User: The target is an HTH arsR-type domain-containing protein from Bacillota: MEVKTDAHKAYMIQKAQLIKAMAHPIRLCVLDELIQNGEKNVSQINDCMGVSQSNLSQHLSKLRDLGIVESTKLGNQIYYRCEREDVIAIVNVIMRGER
The starting minibinder is: MDDEQLDLIQFFDGLADALLAAFANGNSSESLEQALAALIQSDDEEAEQVAQDLARRFGGGDWRRFPRRDKRRLLRAFRRFLREPS

The predicted pose of the binder on its target:
């Protein structure tokens, strides 16, 4: 069955991929940490999470590849941040209700 | 993470899978696309009814037990998230 346009189909696939990436307990916690407490490197995020740094780095890379987080290299460290307001609104509803 | 948060994660995970099945995997349904279009164009009251229909379809837990205010915030955030640029 054809969708209305190829552009619409690609847009909805992209959005579904973003939703899928956010629908994960570890990735939501990472996003919540960055939203509430500002940009952090992998070690700083992991101090709050208690998962392996390798696992955390994989989650952050997935979020960055989808454009959910951005990163900046400062020296030998990579710092992550989440500034997309559409993502922030969804994460806040899931993680904090009215907060 | 509490049970409400896990229910919302399950709802979004199911919705994402349905969207990928519809648009990426060639299992698309015109009724799903029409329901999503109605959600994007609706006001808050219409959006709640459409969201309840979607939750029933995709198994995201008991949508009715979420606080009404949180449902409205979720629906507005979701509509904004899906809205295509004009």
């Amino acid at each position: 069955m054809e969708v209305k346009t190829d552009a619409h189909k690609a847009y909805m696939i992209q959005k579904a991929q973003l939703i899928k990436a956010m629908a994960h307990p570890i990735r939501l916690c990472v996003l919540d940490e960055l939203i509430q407490n500002g940009e952090k490197n992998v070690s700083q995020i992991n101090d709050c999470m208690g998962v392996s740094q390798s696992n955390l780095s994989q989650h952050l890379s997935k979020l960055r590849d989808l454009g959910i987080v951005e990163s900046t290299k400062l020296g030998n460290q990579i710092y992550y941040r989440c500034e997309r307001e559409d993502v922030i609104a969804i994460v806040n509803v899931i993680m904090r209700g009215e907060r | 993470m509490d049970d409400e948060q896990l229910d919302l994660i399950q709802f979004f995970d199911g919705l994402a899978d349905a969207l990928l099945a519809a648009f990426a995997n060639g299992n698309s349904s015109e009724s799903l696309e029409q329901a999503l279009a109605a959600l994007i164009q609706s006001d808050d009251e219409e959006a709640e009814q459409v969201a309840q229909d979607l939750a029933r379809r995709f198994g995201g837990g008991d949508w009715r037990r979420f606080p009404r205010r949180d449902k409205r915030r979720l629906l507005r955030a979701f509509r904004r998230f899906l809205r295509e640029p004009s």
Where do they meet?

Model: Binder helices 1 and 4 cover a hydrophobic patch formed by the target's Ile19, Met22, Ile90 and Ile94, with charged residues around it. Binder Phe12 and Phe81 sit centrally. All structures here are computed, and every verdict on binding is a prediction from a modeled interface, not a measurement.

User: What happens with the binder swaps p.Leu82Met/p.Arg83Asn/p.Glu84Arg, at the end of helix 4?

Model: Predicted affinity decreases. Met82 adds contact with target Lys15, but binder positions 83 and 84 lose their hydrogen bonds to target Tyr11 and His8. The new arginine pairs with target Asp86 while approaching target Arg84, which may repel it.

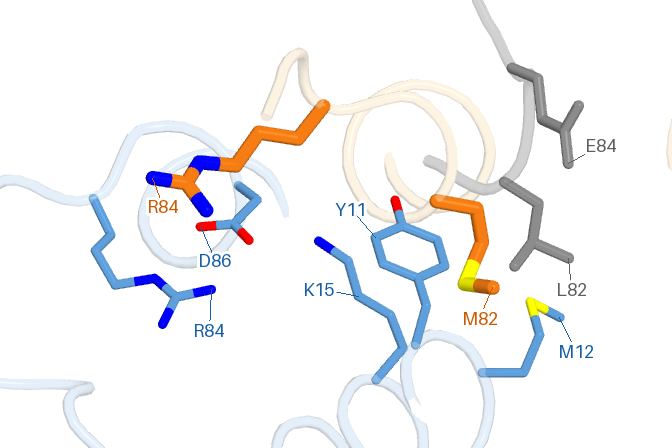
Overlay of p.Glu84Arg/p.Leu82Met near Tyr11, Lys15, Arg84 and Asp86, with old side chains gray, new ones orange and target residues blue. Here and below, any dashes link polar atoms that lie close in one sampled model; the description keeps to bonds found in a majority of the models.

User: And p.Leu8Ile/p.Ala77Glu/p.Phe78Asp/p.Leu82Ile?

Model: A large predicted loss, with no reliable docking. Binder Ala77 and Phe78 originally face target Ala89 and Ile19, so acids there plausibly put charge into nonpolar surroundings.

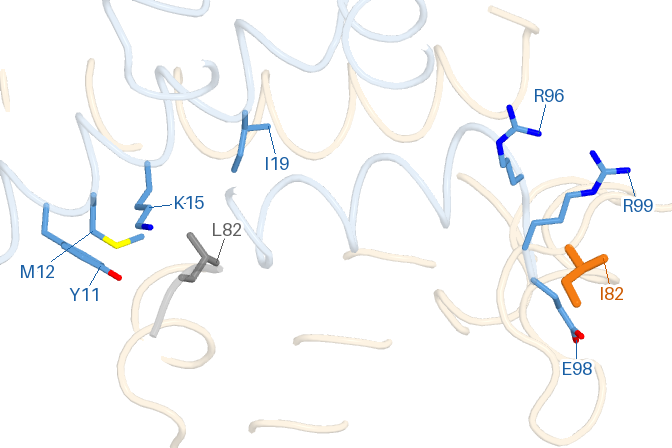
Variant with p.Leu82Ile overlaid on the earlier pose, showing target Tyr11, Met12 and Lys15.

User: What about p.Asp70Asn/p.Arg73Tyr/p.Ala77Met/p.Phe81Tyr, along helix 4?

Model: This comes out far behind in the prediction, and its placement is uncertain. Binder Phe81 normally nestles among target Leu18, Ile19, Met22 and Ile90. An added hydroxyl, or extra bulk at binder position 77, may not fit.

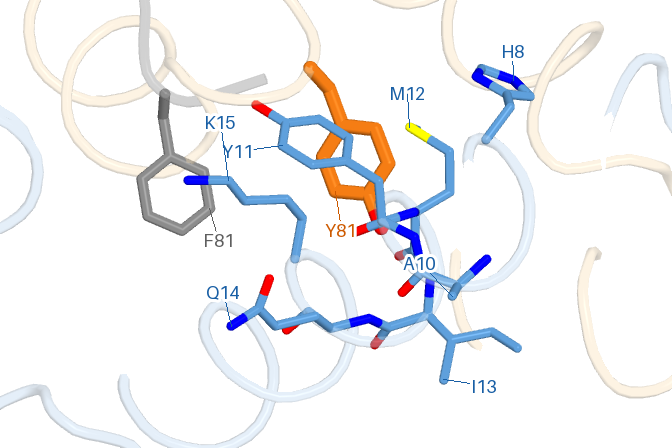
Variant with p.Phe81Tyr overlaid on the earlier pose, showing target Tyr11, Met12 and Lys15.

User: How does p.Ile9Glu/p.Leu82Ile/p.Glu84Asp/p.Pro85Gly fare?

Model: Predicted affinity falls sharply, and no dependable complex emerges. Binder Ile9, in helix 1, lies against target Ala23, Pro25 and Leu28, probably poor company for a carboxylate. The other swaps all alter residues that meet target Tyr11.

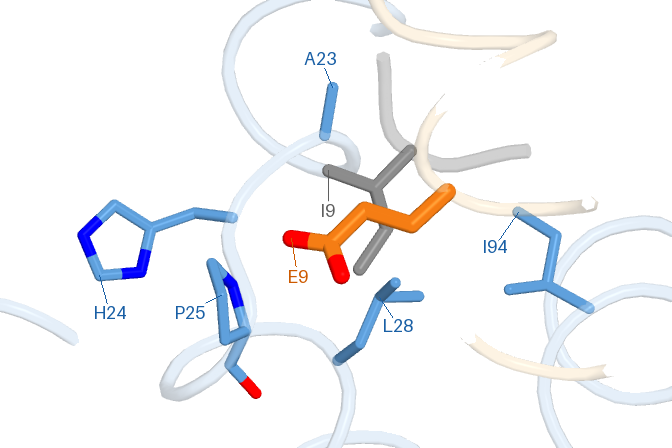
Variant with p.Ile9Glu overlaid on the earlier pose, showing target Ala23, Pro25 and Leu28.

User: And p.Ile9Val/p.Phe23Leu/p.Ser28Glu/p.Phe81Asn?

Model: The predicted loss is large, and the binder finds no convincing position. Its residues 9, 23 and 81 all give up hydrophobic surface; replacing the central Phe81 with a small polar amide is a likely contributor.

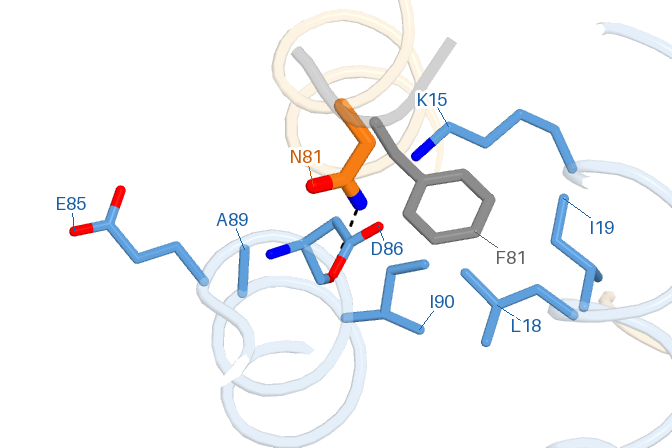
Close-up of p.Phe81Asn with target Leu18, Ile19 and Ile90.

User: What does p.Ser42Gly/p.Leu82Met/p.Glu84Ser do?

Model: It gives a large predicted gain and becomes the running best. Binder Met82 rests against target Met12 and Lys15, while Ser84 hydrogen-bonds to target Lys15 and Asp86. A small neutral hydroxyl may suit these mixed charges. Met82 also appears in a losing variant, and binder Gly42 lies in a loop off the interface, so credit stays with the combination.

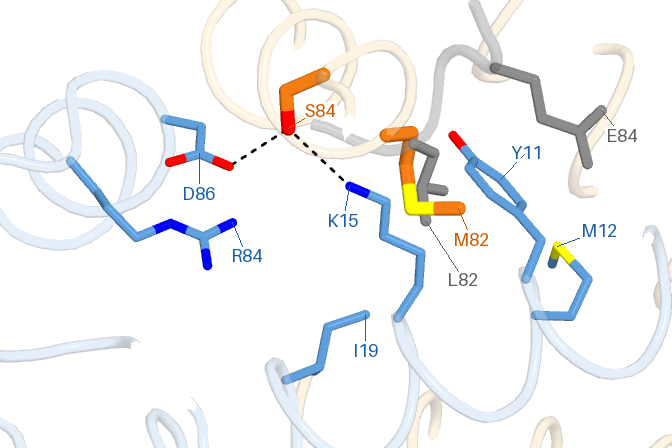
Overlay of p.Glu84Ser/p.Leu82Met with target Met12, Lys15 and Asp86.

User: From there, p.Leu8Met/p.Phe12Asp/p.Asp13Asn/p.Arg73Lys?

Model: Predicted affinity drops steeply, leaving no trustworthy arrangement. Binder Phe12 normally covers target Ile19 and Ile94, where aspartate would be costly to bury. Neutralizing binder Asp13 also removes a salt-bridge partner for target Lys20.

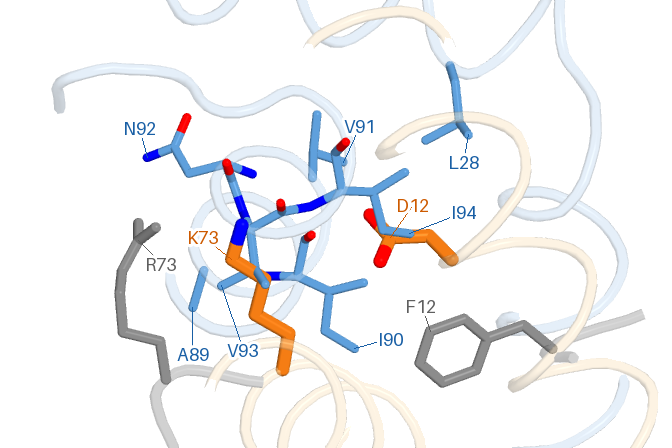
Variant with p.Phe12Asp/p.Arg73Lys overlaid on the earlier pose, showing target Ile90, Val93 and Ile94.

User: How about p.Asp7Leu/p.Ala16Gly/p.Ser86Asn?

Model: It comes out behind in the prediction. At the binder's tail, Asn86 adds hydrogen bonds to target Tyr11 and Lys15, but Gly16 only grazes target Ile19 and Lys20. Losing alanine's methyl may loosen both the packing and helix 1.

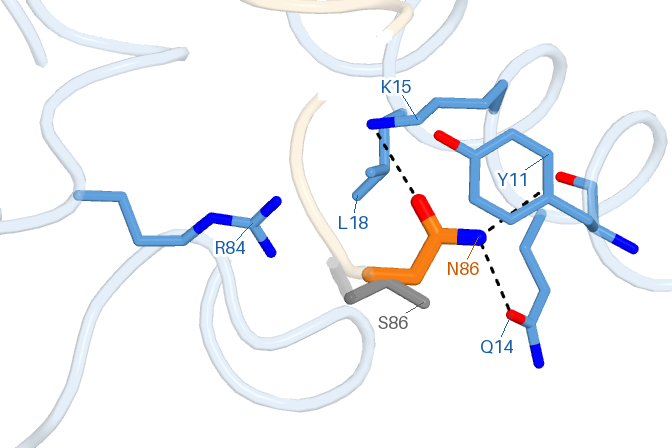
Close-up of p.Ser86Asn with target Tyr11, Gln14 and Lys15.

User: And p.Leu19Ile/p.Ala37Glu/p.Ser86Asn?

Model: Predicted affinity is essentially unchanged, so the running best stays. Binder Ile19 keeps contact with target Ala16 and adds target Met12, while Asn86 lacks serine's hydrogen bond to target Gln14. These may offset each other. Binder Glu37, in helix 2, makes no lasting contact.

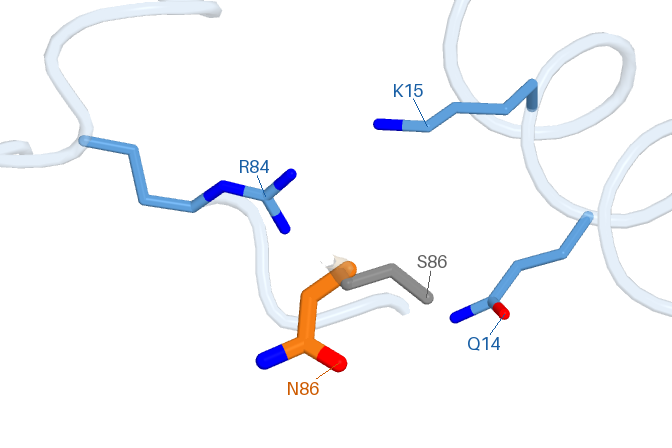
Close-up of p.Ser86Asn with target Gln14, Lys15 and Arg84.

User: What about p.Phe23Tyr/p.Ala37Glu/p.Asp70Asn/p.Ser86Asn?

Model: A predicted gain makes this the running best. Binder Tyr23 keeps an aromatic ring against target Lys9, Met12 and Ile13. Binder Asn70 hydrogen-bonds to the backbone of target Glu98, which aspartate may have repelled. Binder Arg69 and Arg80 gain salt bridges to target Glu98 and Glu85. The other two swaps occur in the neutral variant, hinting that positions 23 or 70 matter more.

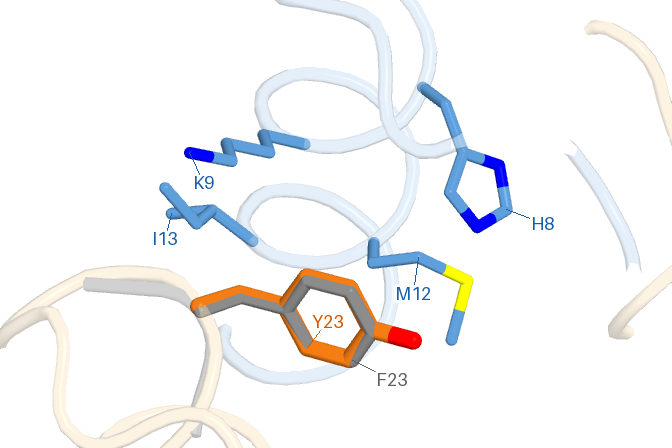
Close-up of p.Phe23Tyr with target Lys9, Met12 and Ile13.

User: Next, p.Asp13Glu/p.Leu20Asn/p.Glu33Pro/p.Arg73Leu?

Model: This is a predicted loss. Binder Glu13 preserves the salt bridge to target Lys20, and Leu73 still meets target Val93. However, binder Asn20 largely lets go of target Ala16, and Asn70 loses its hydrogen bond. Proline might also disturb binder helix 2.

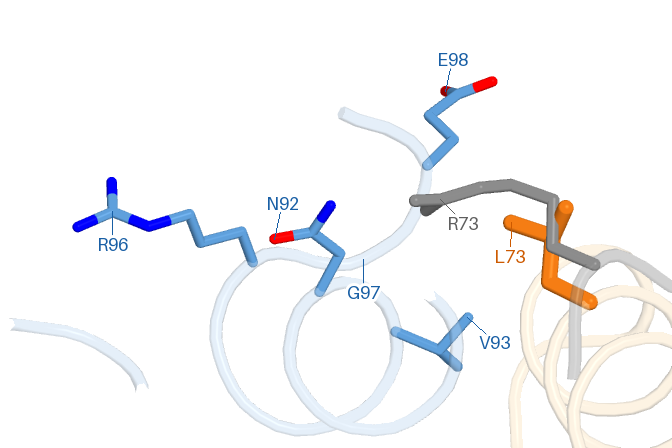
Close-up of p.Arg73Leu with target Val93 and Glu98.

User: And p.Gln5His/p.Ile9Gly/p.Arg73Lys/p.Arg80Val?

Model: The prediction puts it far behind. Every swap gives something up: binder position 5 its hydrogen bond to the target's Met95 backbone, 9 its packing with target Pro25 and Leu28, 73 most contact with target Val93, and 80 its salt bridge to target Glu85.

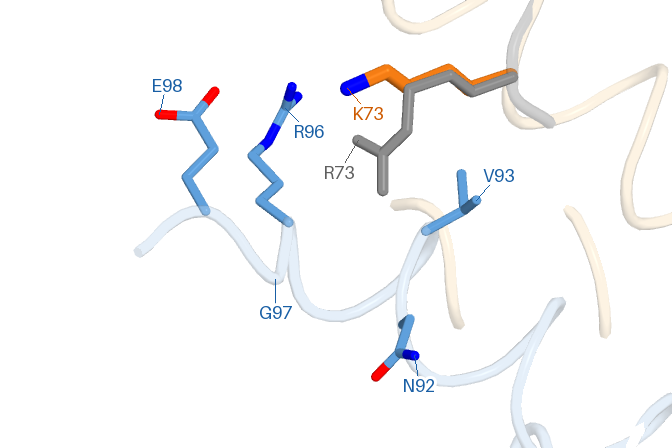
Close-up of p.Arg73Lys with target Val93 and Glu98.

User: What comes of p.Ala16Trp/p.Phe81Met/p.Met82Ile?

Model: Predicted affinity decreases greatly. Binder Met81 still occupies the hydrophobic pocket but loses the backbone hydrogen bond to target Lys15. Binder Ile82 leaves target Met12, and Trp16 leaves target Ile19. Shape appears to matter as well as hydrophobicity.

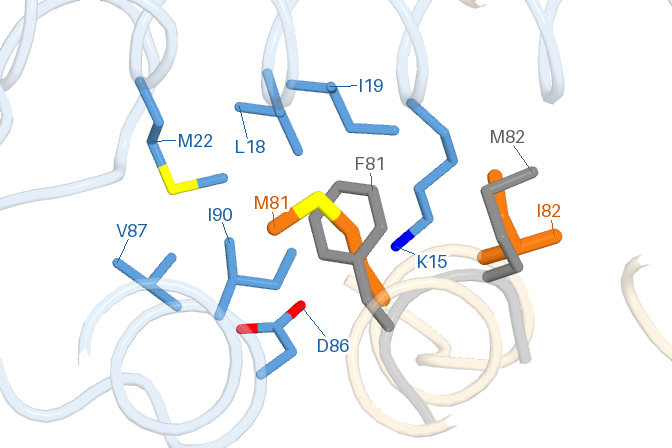
Close-up of p.Phe81Met/p.Met82Ile with target Lys15, Ile19, Met22 and Ile90.

User: How does p.Asp17Gly/p.Leu19Phe/p.Ser28Pro/p.Asn86Gln do?

Model: It brings a large predicted loss. Binder Gly17 cannot keep the salt bridge to target Lys20, and Phe19 trades target Ala16 for Met12. Binder Gln86 retains the bond to target Gln14, so the helix 1 changes seem likelier causes.

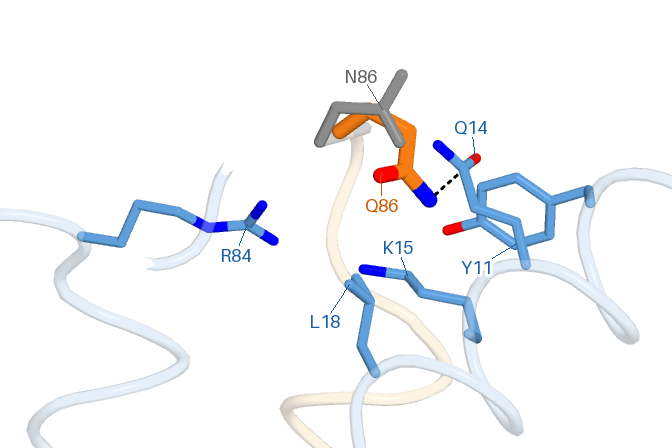
Close-up of p.Asn86Gln with target Gln14 and Lys15.

User: And p.Ala16Gly/p.Arg73Glu/p.Asn86Gln?

Model: Predicted affinity goes down. Binder Gly16 again makes scant contact with target Ile19 and Lys20, and Gln86 abandons target Gln14 for Arg84. Binder Glu73 stays against target Val93 despite the charge reversal.

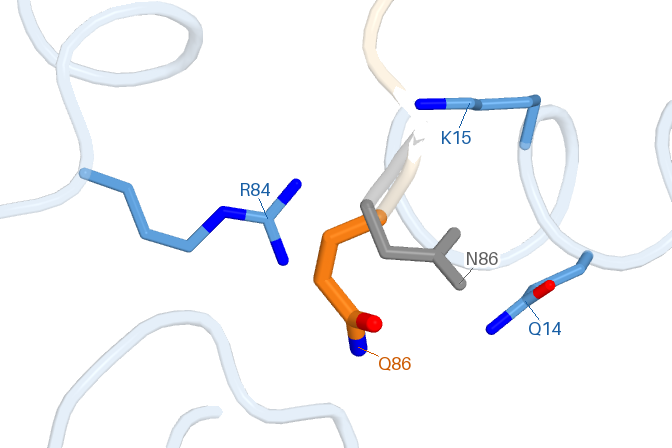
Close-up of p.Asn86Gln with target Gln14 and Arg84.

User: What about p.Glu4Asp/p.Asn70Tyr/p.Arg73Glu/p.Phe78Leu?

Model: This comes out ahead in the prediction and becomes the running best. Binder Asp4 forms a new salt bridge with the target's terminal Arg99. Binder Tyr70 loses the Glu98 bond but lies against target Val93, Gly97 and Arg99, hydrogen-bonding to the Val93 backbone. Binder Phe66 and Pro67 also meet that arginine, so gripping the target's tail is a plausible explanation. Binder positions 73 and 78 change little in contact.

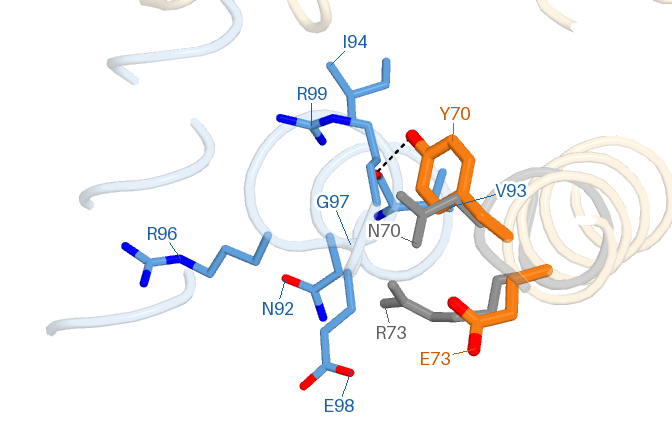
Close-up of p.Asn70Tyr/p.Arg73Glu with target Val93, Gly97 and Arg99.

User: From there, p.Ile9Leu/p.Leu20Trp/p.Phe66Asn?

Model: A large predicted loss follows. Binder Leu9 keeps isoleucine's partners and Trp20 reaches more of the target. But binder Asn66 releases target Arg99, as do Asp2 and Asp4, suggesting that the loop's phenylalanine helps hold that arginine.

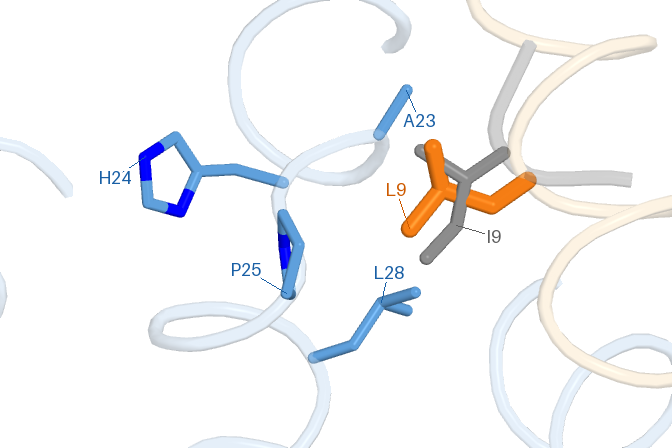
Close-up of p.Ile9Leu with target Ala23, His24, Pro25 and Leu28.

User: And p.Asp4Tyr/p.Leu6Tyr/p.Phe66Ile/p.Leu78Asp?

Model: Predicted affinity falls substantially. Binder Tyr4 touches target Arg99 without a salt bridge, and Ile66 loses that contact. Although binder Tyr6 reaches target Pro25, the pose shifts, pulling Phe12 off target Ile19 and Ile90. Charge at binder position 78, bordering the hydrophobic patch, may contribute.

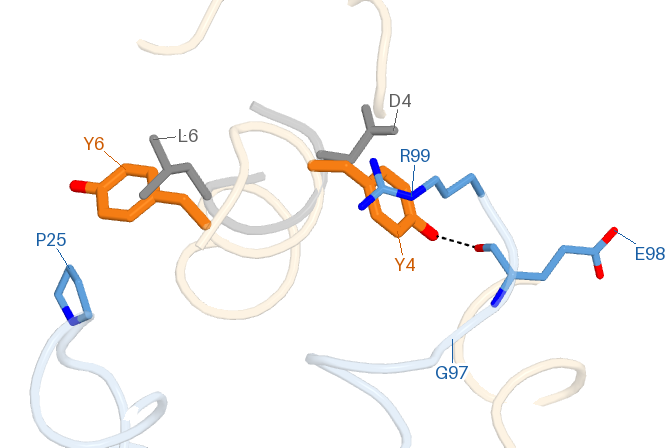
Close-up of p.Asp4Tyr/p.Leu6Tyr with target Pro25, Glu98 and Arg99.

User: What does p.Ile9Tyr/p.Phe12Val/p.Ala16Met give?

Model: It lands far behind in the prediction. Binder Tyr9 and Met16 keep most of the old contacts, but Val12 hardly reaches target Ile19 and Ile94 and loses Ile90. Valine is probably too short to fill the ring's space.

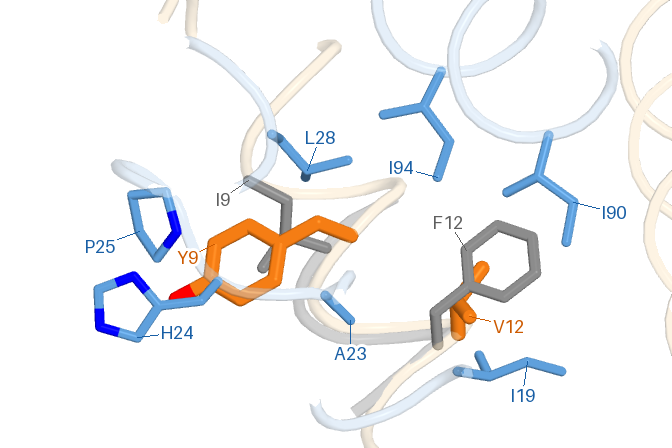
Close-up of p.Ile9Tyr/p.Phe12Val with target Ile19, Pro25, Ile90 and Ile94.

User: Which design is best overall?

Model: The one completed by p.Glu4Asp/p.Asn70Tyr/p.Arg73Glu/p.Phe78Leu, which also retains Tyr23, Glu37, Gly42, Met82, Ser84 and Asn86. It has a confidently modeled interface and a large predicted gain over the start.

Its sequence is: MDDDQLDLIQFFDGLADALLAAYANGNSSESLEQALEALIQGDDEEAEQVAQDLARRFGGGDWRRFPRRYKRELLRALRRFMRSPN

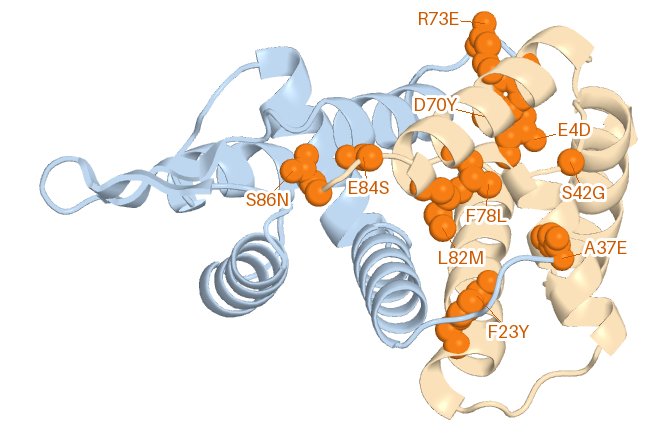
The final complex, with target pale blue, binder pale orange and side chains differing from the start as orange spheres.

User: What does this target want from a binder?

Model: Swaps come in groups, so individual preferences are inferences. The predictions favor binder Phe12 and Phe81 on the target's central hydrophobic patch, Ile9 against target Pro25 and Leu28, and small alanines at binder positions 16 and 77.

Around that core, they favor binder acids at 13 and 17 for target Lys20, Met82 beside target Met12 and Lys15, and a small polar Ser84 by target Asp86. The target's Arg99 appears best held by binder Asp4 together with the rings of Phe66 and Tyr70.

They disfavor charge at binder positions 9, 12, 77 and 78, glycine along helix 1's contact face, and smaller replacements for the central phenylalanines. Extra contacts at the rim do not appear to compensate for a loosened core.